Nanobody recognition of a GyrI-like domain-containing protein

Target, a GyrI-like domain-containing protein from Bacillaceae: MLLSRRKSEIKHLVEPVKLIGAFKSSETKEDNGYWVCYEVRNFEDVPEGMVRLFTPAQMYAVLHYEGHASKIHQVYSHLHQWIEENGYNRLREKWSLEIYSKWTENEDNVKLCDPVD

Starting nanobody (VHH): EVKLVESGGGLVQPGGSLRLSCAASGSNTYFRSIGWYRQTPGKQRDLVADILLFGFIYYGDSVKGRFTISRDNTKNTVYLQMNSLKPEDTAVYYCYGWSFSGDDYWGQGTQVTVSS

Computed backbone of the complex, before any changes:
């Protein structure tokens, strides 16, 4: 992954360092795709070729998953079911976050964070 | 609207090869995962090969070492190279995409028949 190889260029990293994925569930094209990020304390000294992404304060429904990446579809199904059963609404136009402490071909350790109200 | 269109199926002799293609088109071709499933009559769809987030590839046990999945992002196309085909590989092969919006997309399927 290109960003992981450039981690040493990033100033103001929040410790402990974790890989953060960000995406929106909406079908609009404005913020399509999956953003691979590291969390920083501020946006000073952003390296060339990197961009900044601000995620405002937001309530999240969180599910912590540890296991094989091929099972994440089921895990999201359980998270979405929990959100509905507990009377929350998914905010499809807000950033969903995936906070990885481990991501390999054999095992992920990730918090799945869906924005809700 | 997203569409997945398979091609490349057909009749082939045991030991032969086929290459399946899945062309993705529409408003959003960014998939969290994309790959191939297959189904024989009366059974559930089984995973054949999948390209996951971060580019990790996963194969079903029965096809490891014989099938290869690959992707050409410039053509929004996913390929399944099937070598050393066996009669038990006979099935309808479906392209499958799982979007970041949470939606499942299935192609119409392409028949692969391995018979002498």
């Amino acid at each position: 992954m290109l960003l992981s190889r450039r981690k040493s260029e990033i100033k103001h990293l929040v410790e402990p360092v974790k890989l953060i994925g960000a995406f929106k569930s909406s079908e609009t094209k404005e913020d399509n795709g999956y953003w691979v990020c590291y969390e920083v304390r501020n946006f000073e000294d952003v390296p060339e070729g990197m961009v900044r992404l601000f995620t405002p304060a937001q309530m999240y429904a969180v599910l912590h998953y540890e296991g094989h990446a091929s099972k994440i579809h089921q895990v999201y199904s359980h998270l979405h079911q929990w959100i509905e059963e507990n009377g929350y609404n998914r905010l499809r136009e807000k950033w969903s976050l995936e906070i990885y402490s481990k991501w390999t071909e054999n095992e992920d350790n990730v918090k799945l964070c869906d924005p809700v109200d | 609207e997203v569409k997945l269109v398979e091609s490349g199926g057909g009749l082939v002799q045991p030991g032969g090869s086929l290459r399946l293609s899945c062309a993705a088109s529409g408003s959003n071709t960014y998939f969290r995962s994309i790959g191939w499933y297959r189904q024989t009559p009366g059974k559930q769809r089984d995973l054949v090969a999948d390209i996951l987030l971060f580019g990790f590839i996963y194969y079903g046990d029965s096809v490891k070492g014989r099938f290869t999945i690959s992707r050409d992002n410039t053509k929004n196309t996913v390929y399944l190279q099937m070598n050393s085909l066996k009669p038990e590989d006979t099935a309808v092969y479906y392209c499958y995409g799982w979007s970041f919006s949470g939606d499942d997309y299935w192609g119409q399927g392409t028949q692969v028949t391995v018979s002498s």

The site combined a helical face of the target (A69, S70, I72, H73, Y76, H80) with strand and loop residues, including aromatic F23, Y34 and W103 and acidic E27, E98 and D108. Each chain is numbered sequentially, without an antibody scheme, and all mutations were in the binder. Structures and binding outcomes alike were computed predictions, plausible but not measured.

1. R32P removed a CDR1 arginine that formed a salt bridge with target E98. It probably left the binder holding far less tightly than the starting design, and no reliable pose was predicted. Losing the charge pair, constraining the backbone, or both could explain this.

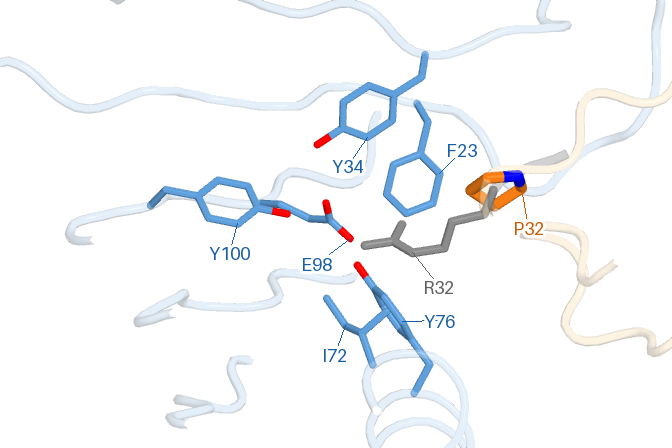
R32P near target Y34, I72 and E98, with the old side chain gray, the new one orange and target residues blue. The close-ups each come from a single predicted structure, whose polar contacts are dashed; the description keeps to bonds found in a majority of the models.

2. F56L changed a CDR2 ring lying against target T104 and E105, and S101Y a CDR3 serine that touched target S25 and made a backbone hydrogen bond to target R92. Severe impairment of predicted binding followed. The complex could not be placed with confidence, and neither mutation could be singled out.

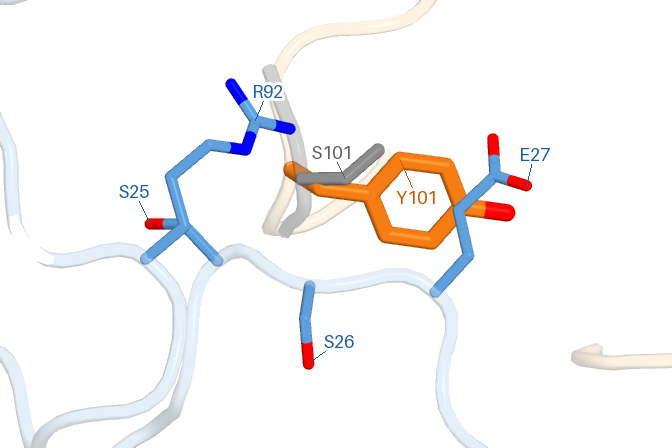
S101Y beside target S25, S26, E27 and R92.

3. S101T altered that serine alone. Against the starting design, the computed outcome was about flat, and the mutation was not kept. Threonine retained the bond to target R92 and touched target S25, S26 and E27, apparently to little benefit.

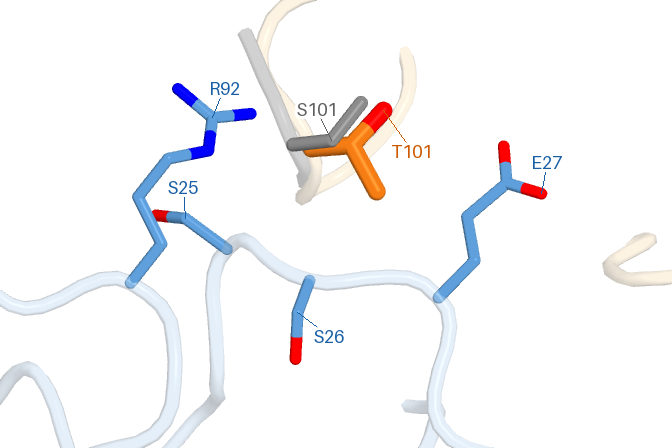
S101T with target S25, S26, E27 and R92.

4. L52G and F56G removed CDR2 side chains that rested on target A69 and S70, and T104 and E105, respectively. This variant was predicted to bind far more weakly than the start. No dependable pose emerged, perhaps because two glycines both removed packing surface and loosened the loop.

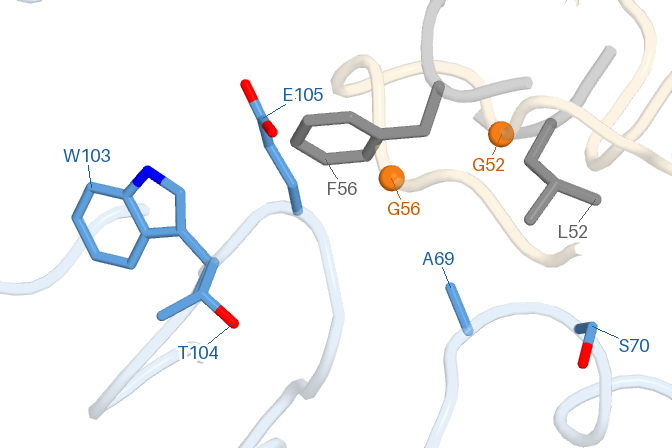
L52G and F56G near target A69, S70, T104 and E105.

5. S101P replaced the serine next to target S25 and R92. With it, predicted binding ranked far below the start, and the pose was uncertain. Since threonine had been tolerated, proline's restricted backbone probably did not suit this part of CDR3.

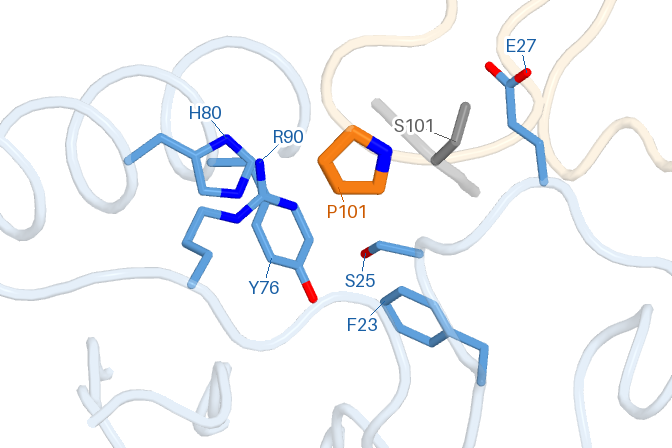
S101P, laid onto the earlier design's pose, near target F23, S25 and E27.

6. W98F changed a CDR3 tryptophan that contacted target I72, H73 and Y76 and hydrogen-bonded to that histidine, while G102L replaced a glycine with no steady contact. Once both were made, the binder was expected to bind better, and it became the best design so far. Binder F98 still met target H73 and Y76, and L102 reached target F23, S25, Y76 and H80. Target H73 also gained a hydrogen bond from binder Y37 and packing from binder Y96. Covering an aromatic patch with leucine plausibly helped, although the mutations were not separated.

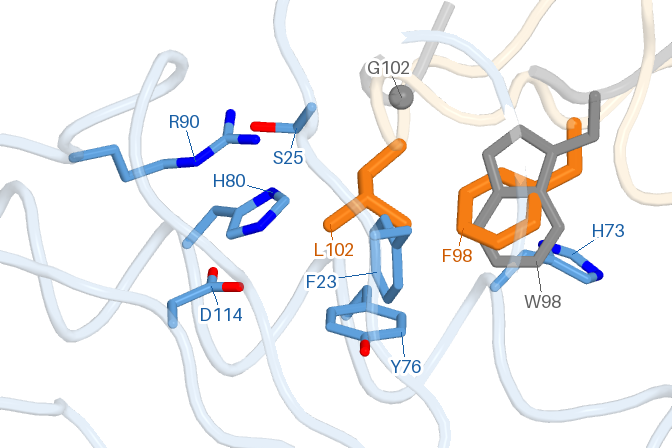
W98F and G102L among target F23, H73, Y76 and H80.

7. F56R and F100L replaced rings that now touched target E105 and Y34, respectively. The pair probably tightened binding in the model, and both were carried forward. Binder R56 lay against target W103 and E105, hydrogen-bonded to the target T104 backbone and formed a salt bridge with target D108. Binder L100 fitted against target F23, G33 and Y34. Arginine seemed well matched to this acidic loop, but either mutation could have supplied the gain.

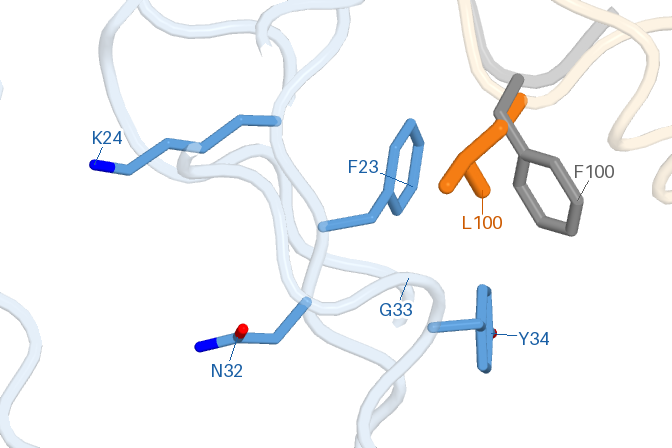
F100L beside target F23, G33 and Y34.

8. R32P again removed the bridge to target E98, while L100F replaced the leucine on target F23, G33 and Y34. Predicted binding was greatly impaired relative to variant 7, with no trustworthy pose. Proline was the likelier cause, since it had been damaging alone and earlier designs had accommodated F100.

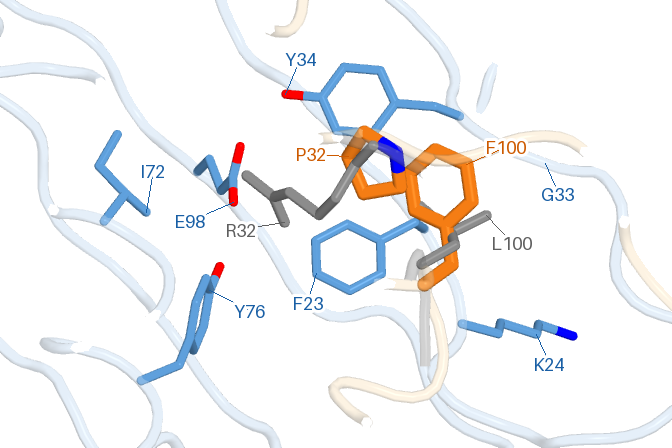
R32P and L100F near target F23, Y34 and E98.

9. F54W enlarged a CDR2 ring lying on target Y34, V36 and W103, and R56Q removed the partner of target D108. Against variant 7, the computed outcome was negative. Binder W54 touched target M1, Y34 and V36, and Q56 only grazed target W103. New contacts from binder Y58 to target S70 and E105 did not compensate. The lost salt bridge, the larger ring or both may have been responsible.

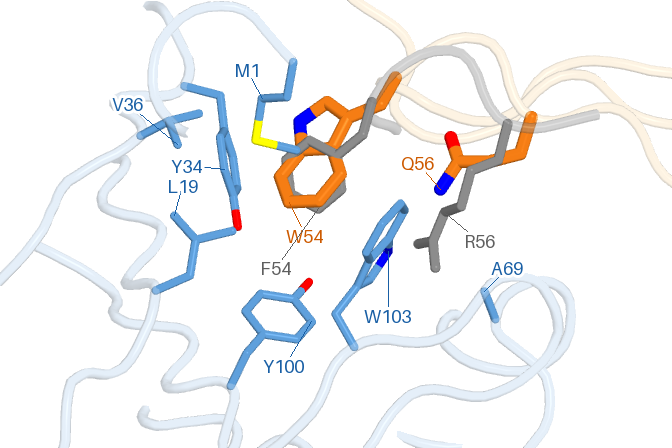
F54W and R56Q near target M1, Y34, V36 and W103.

10. R56I replaced the same bridging arginine, and L100Y the leucine against target F23, G33 and Y34. This binder was predicted to bind more weakly than variant 7. Binder I56 kept only target E105, and the new tyrosine only target Y34, suggesting a poorer fit at both positions.

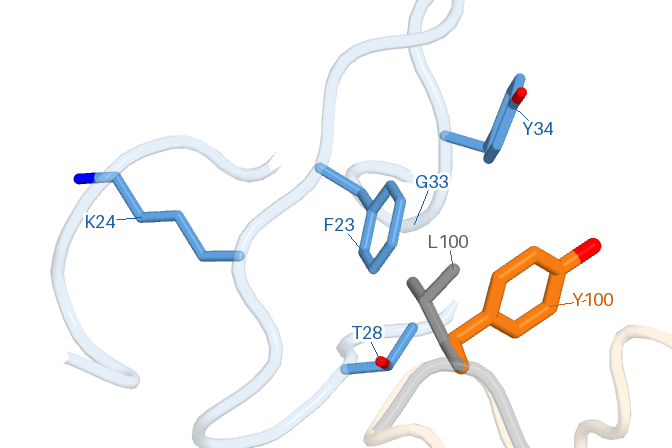
L100Y beside target F23, G33 and Y34.

11. L102Q changed the leucine on target F23, Y76 and H80, and Y105K a CDR3 tyrosine that brushed target E27. With these, expected binding ranked below variant 7. Binder Q102 kept those neighbors and added hydrogen bonds to target R90 and D114, while K105 made no steady contact. The contacts did not explain the decline, though burying an amide can cost more in lost hydration than its bonds repay.

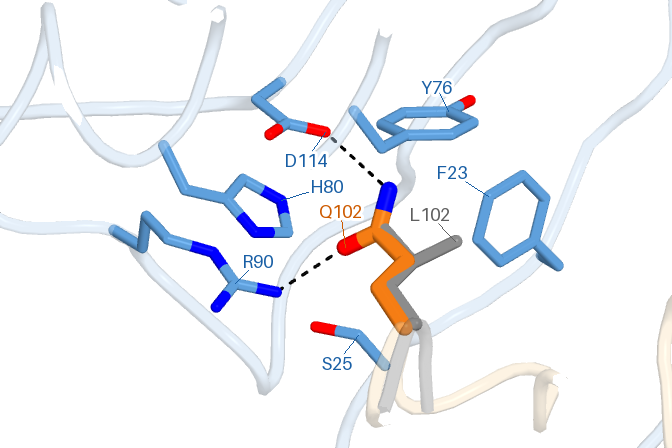
L102Q among target F23, Y76, H80, R90 and D114.

12. R56D reversed the charge facing target D108, and L102F enlarged the residue on target F23, Y76 and H80. So changed, the binder was expected to bind far worse than variant 7. Binder D56 lost steady contact, plausibly through repulsion. F102 stayed on its patch, but binder Y96 and F98 lost their packing on target H73 and Y76, respectively, hinting at crowding.

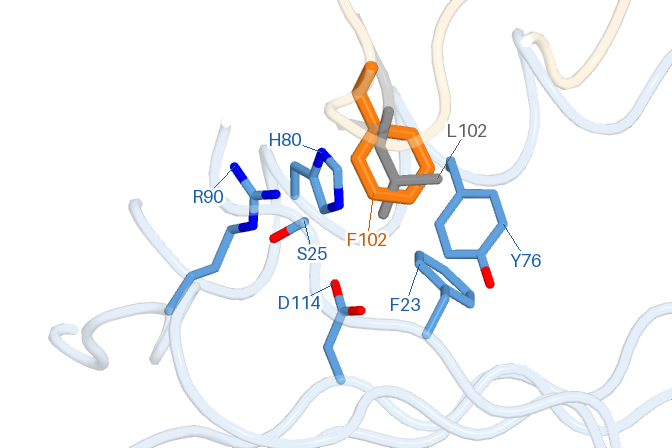
L102F among target F23, S25, Y76 and H80.

13. Y58S shortened a CDR2 tyrosine that only skimmed target S70 and N106. It probably left modelled binding about as tight, and variant 7 was retained. Serine hydrogen-bonded to target S70, while binder S101 lost its contacts with target S25 and R92. The tyrosine ring had apparently contributed little.

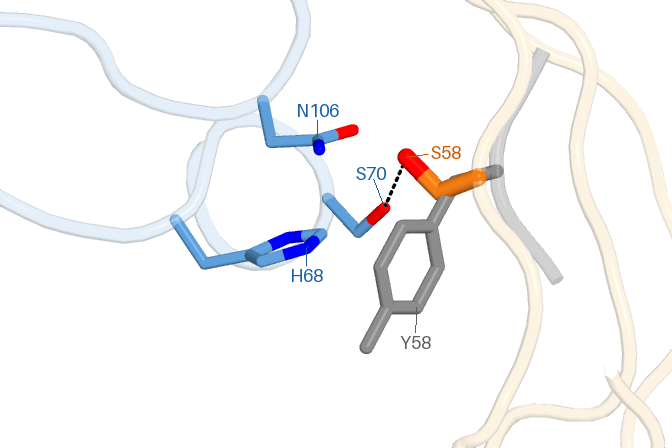
Y58S beside target H68, S70 and N106.

14. The binder was changed by L53Y, at a CDR2 leucine resting on target Y34. Predicted binding was impaired relative to variant 7. Tyrosine found no steady contact, suggesting that the larger ring could not occupy leucine's place.

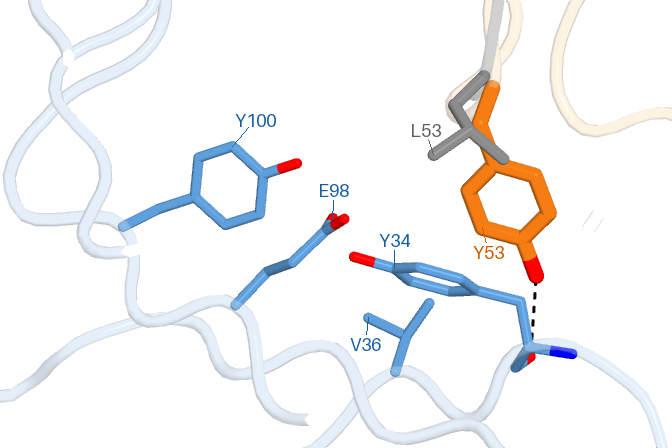
L53Y near target Y34, V36, E98 and Y100.

15. S99G changed a CDR3 serine without steady contact, and D103S an aspartate that paired with target R92 but lay near the like charge of target E27. The computed outcome was about flat, so variant 7 stood. Neither new residue engaged the target steadily, and removing an attraction and a repulsion together may have cancelled out.

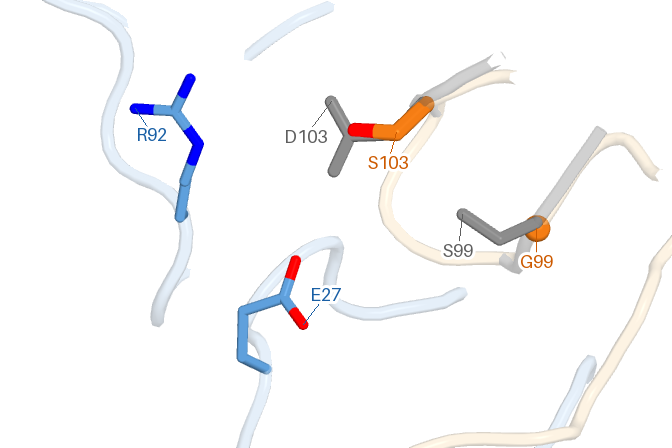
S99G and D103S near target E27 and R92.

16. S101E replaced the serine at target S25 and R92, and L102S the leucine on target F23, Y76 and H80. This binder was modelled as binding more weakly than variant 7. Binder E101 lay against target S25 and acidic E27, S102 scarcely reached target Y76 and H80, and binder D103 lost its bridge to target R92. Reduced nonpolar packing and charge repulsion were both plausible causes.

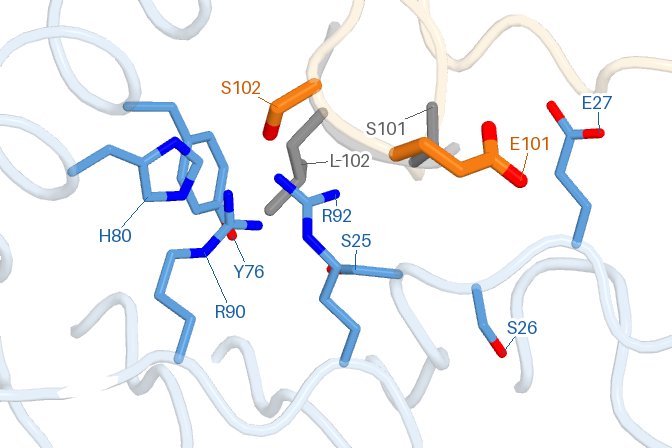
S101E and L102S near target S25, E27, Y76 and H80.

17. L102W replaced that same leucine, and D104N a CDR3 aspartate in marginal contact with target H73. With both, predicted binding ranked far below variant 7. Binder W102 still met target F23, Y76 and H80, while N104 had no steady partner. As in variant 12, binder Y96 and F98 lost packing on the target helix, suggesting that a large ring at 102 displaced its neighbors, although D104N may have contributed.

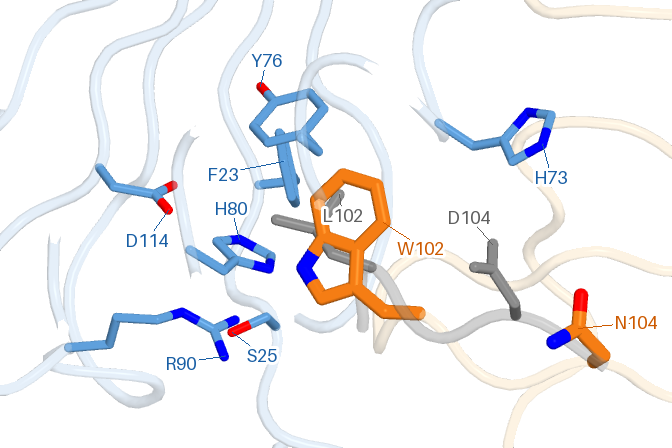
L102W and D104N among target F23, H73, Y76 and H80.

18. N28K replaced a CDR1 asparagine that lightly touched target E27. With this made, the binder was expected to bind about as well as variant 7, which was retained. Lysine formed no steady contact, so a nearby acid was apparently not enough to secure a salt bridge.

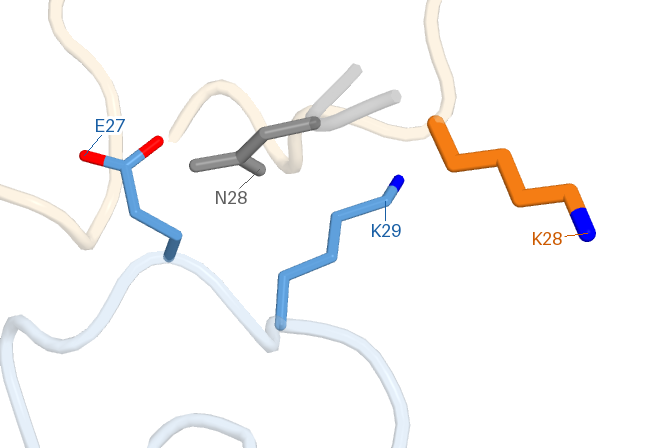
N28K near target E27 and K29.

19. Y58I replaced the tyrosine skimming target S70 and N106. It probably left the binder holding more tightly than variant 7 in the model, and it was kept. Isoleucine settled against target H68 and N106, and binder F54 regained target L19, although a few contacts lapsed, including the bridge from binder D103 to target R92. A compact branched side chain seemed to fit here better than either tyrosine or serine.

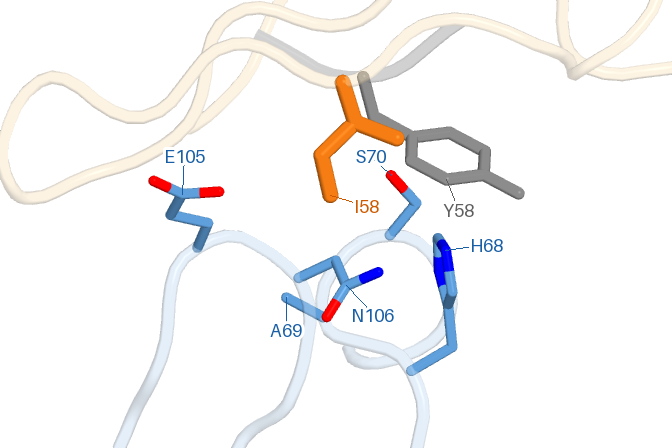
Y58I beside target H68, S70 and N106.

Variant 19 was the best design overall, carrying F56R, Y58I, W98F, F100L and G102L. Its interface was modelled with confidence, and its predicted binding ranked far above that of the start.

Final nanobody: EVKLVESGGGLVQPGGSLRLSCAASGSNTYFRSIGWYRQTPGKQRDLVADILLFGRIIYGDSVKGRFTISRDNTKNTVYLQMNSLKPEDTAVYYCYGFSLSLDDYWGQGTQVTVSS

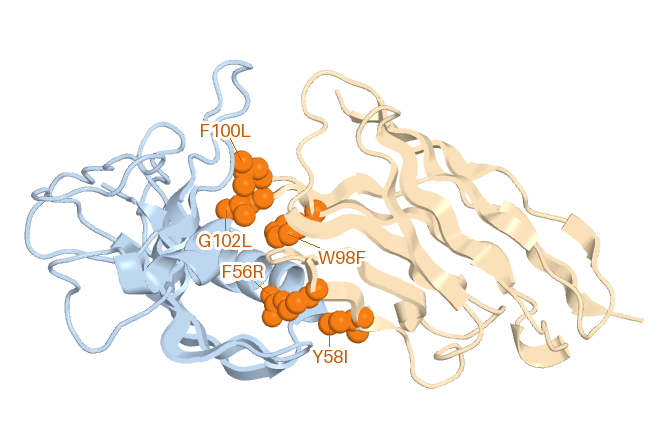
The whole final complex, with the target pale blue, the binder pale orange and side chains that differ from the start as orange spheres.

Against this target, the predictions favored moderately sized nonpolar side chains on the aromatic surfaces and arginines at two acidic sites. In CDR3, that meant F98 on target H73 and Y76, L100 on target F23, G33 and Y34, and L102 among target F23, Y76 and H80. In CDR2, it meant L52 on target A69, L53 and F54 around target Y34, and I58 against target H68 and N106. Binder R32 paired with target E98, and R56 with target D108. Among the retained mutations, only Y58I showed its benefit alone.

The predictions disfavored proline at binder positions 32 and 101 and tyrosine at 53. Less certainly, because the mutations came in pairs, they argued against stripping CDR2 side chains to glycine, giving up R56, or placing polar or large aromatic residues at 102. The changes tried at binder positions 28, 99 and 103 made little computed difference.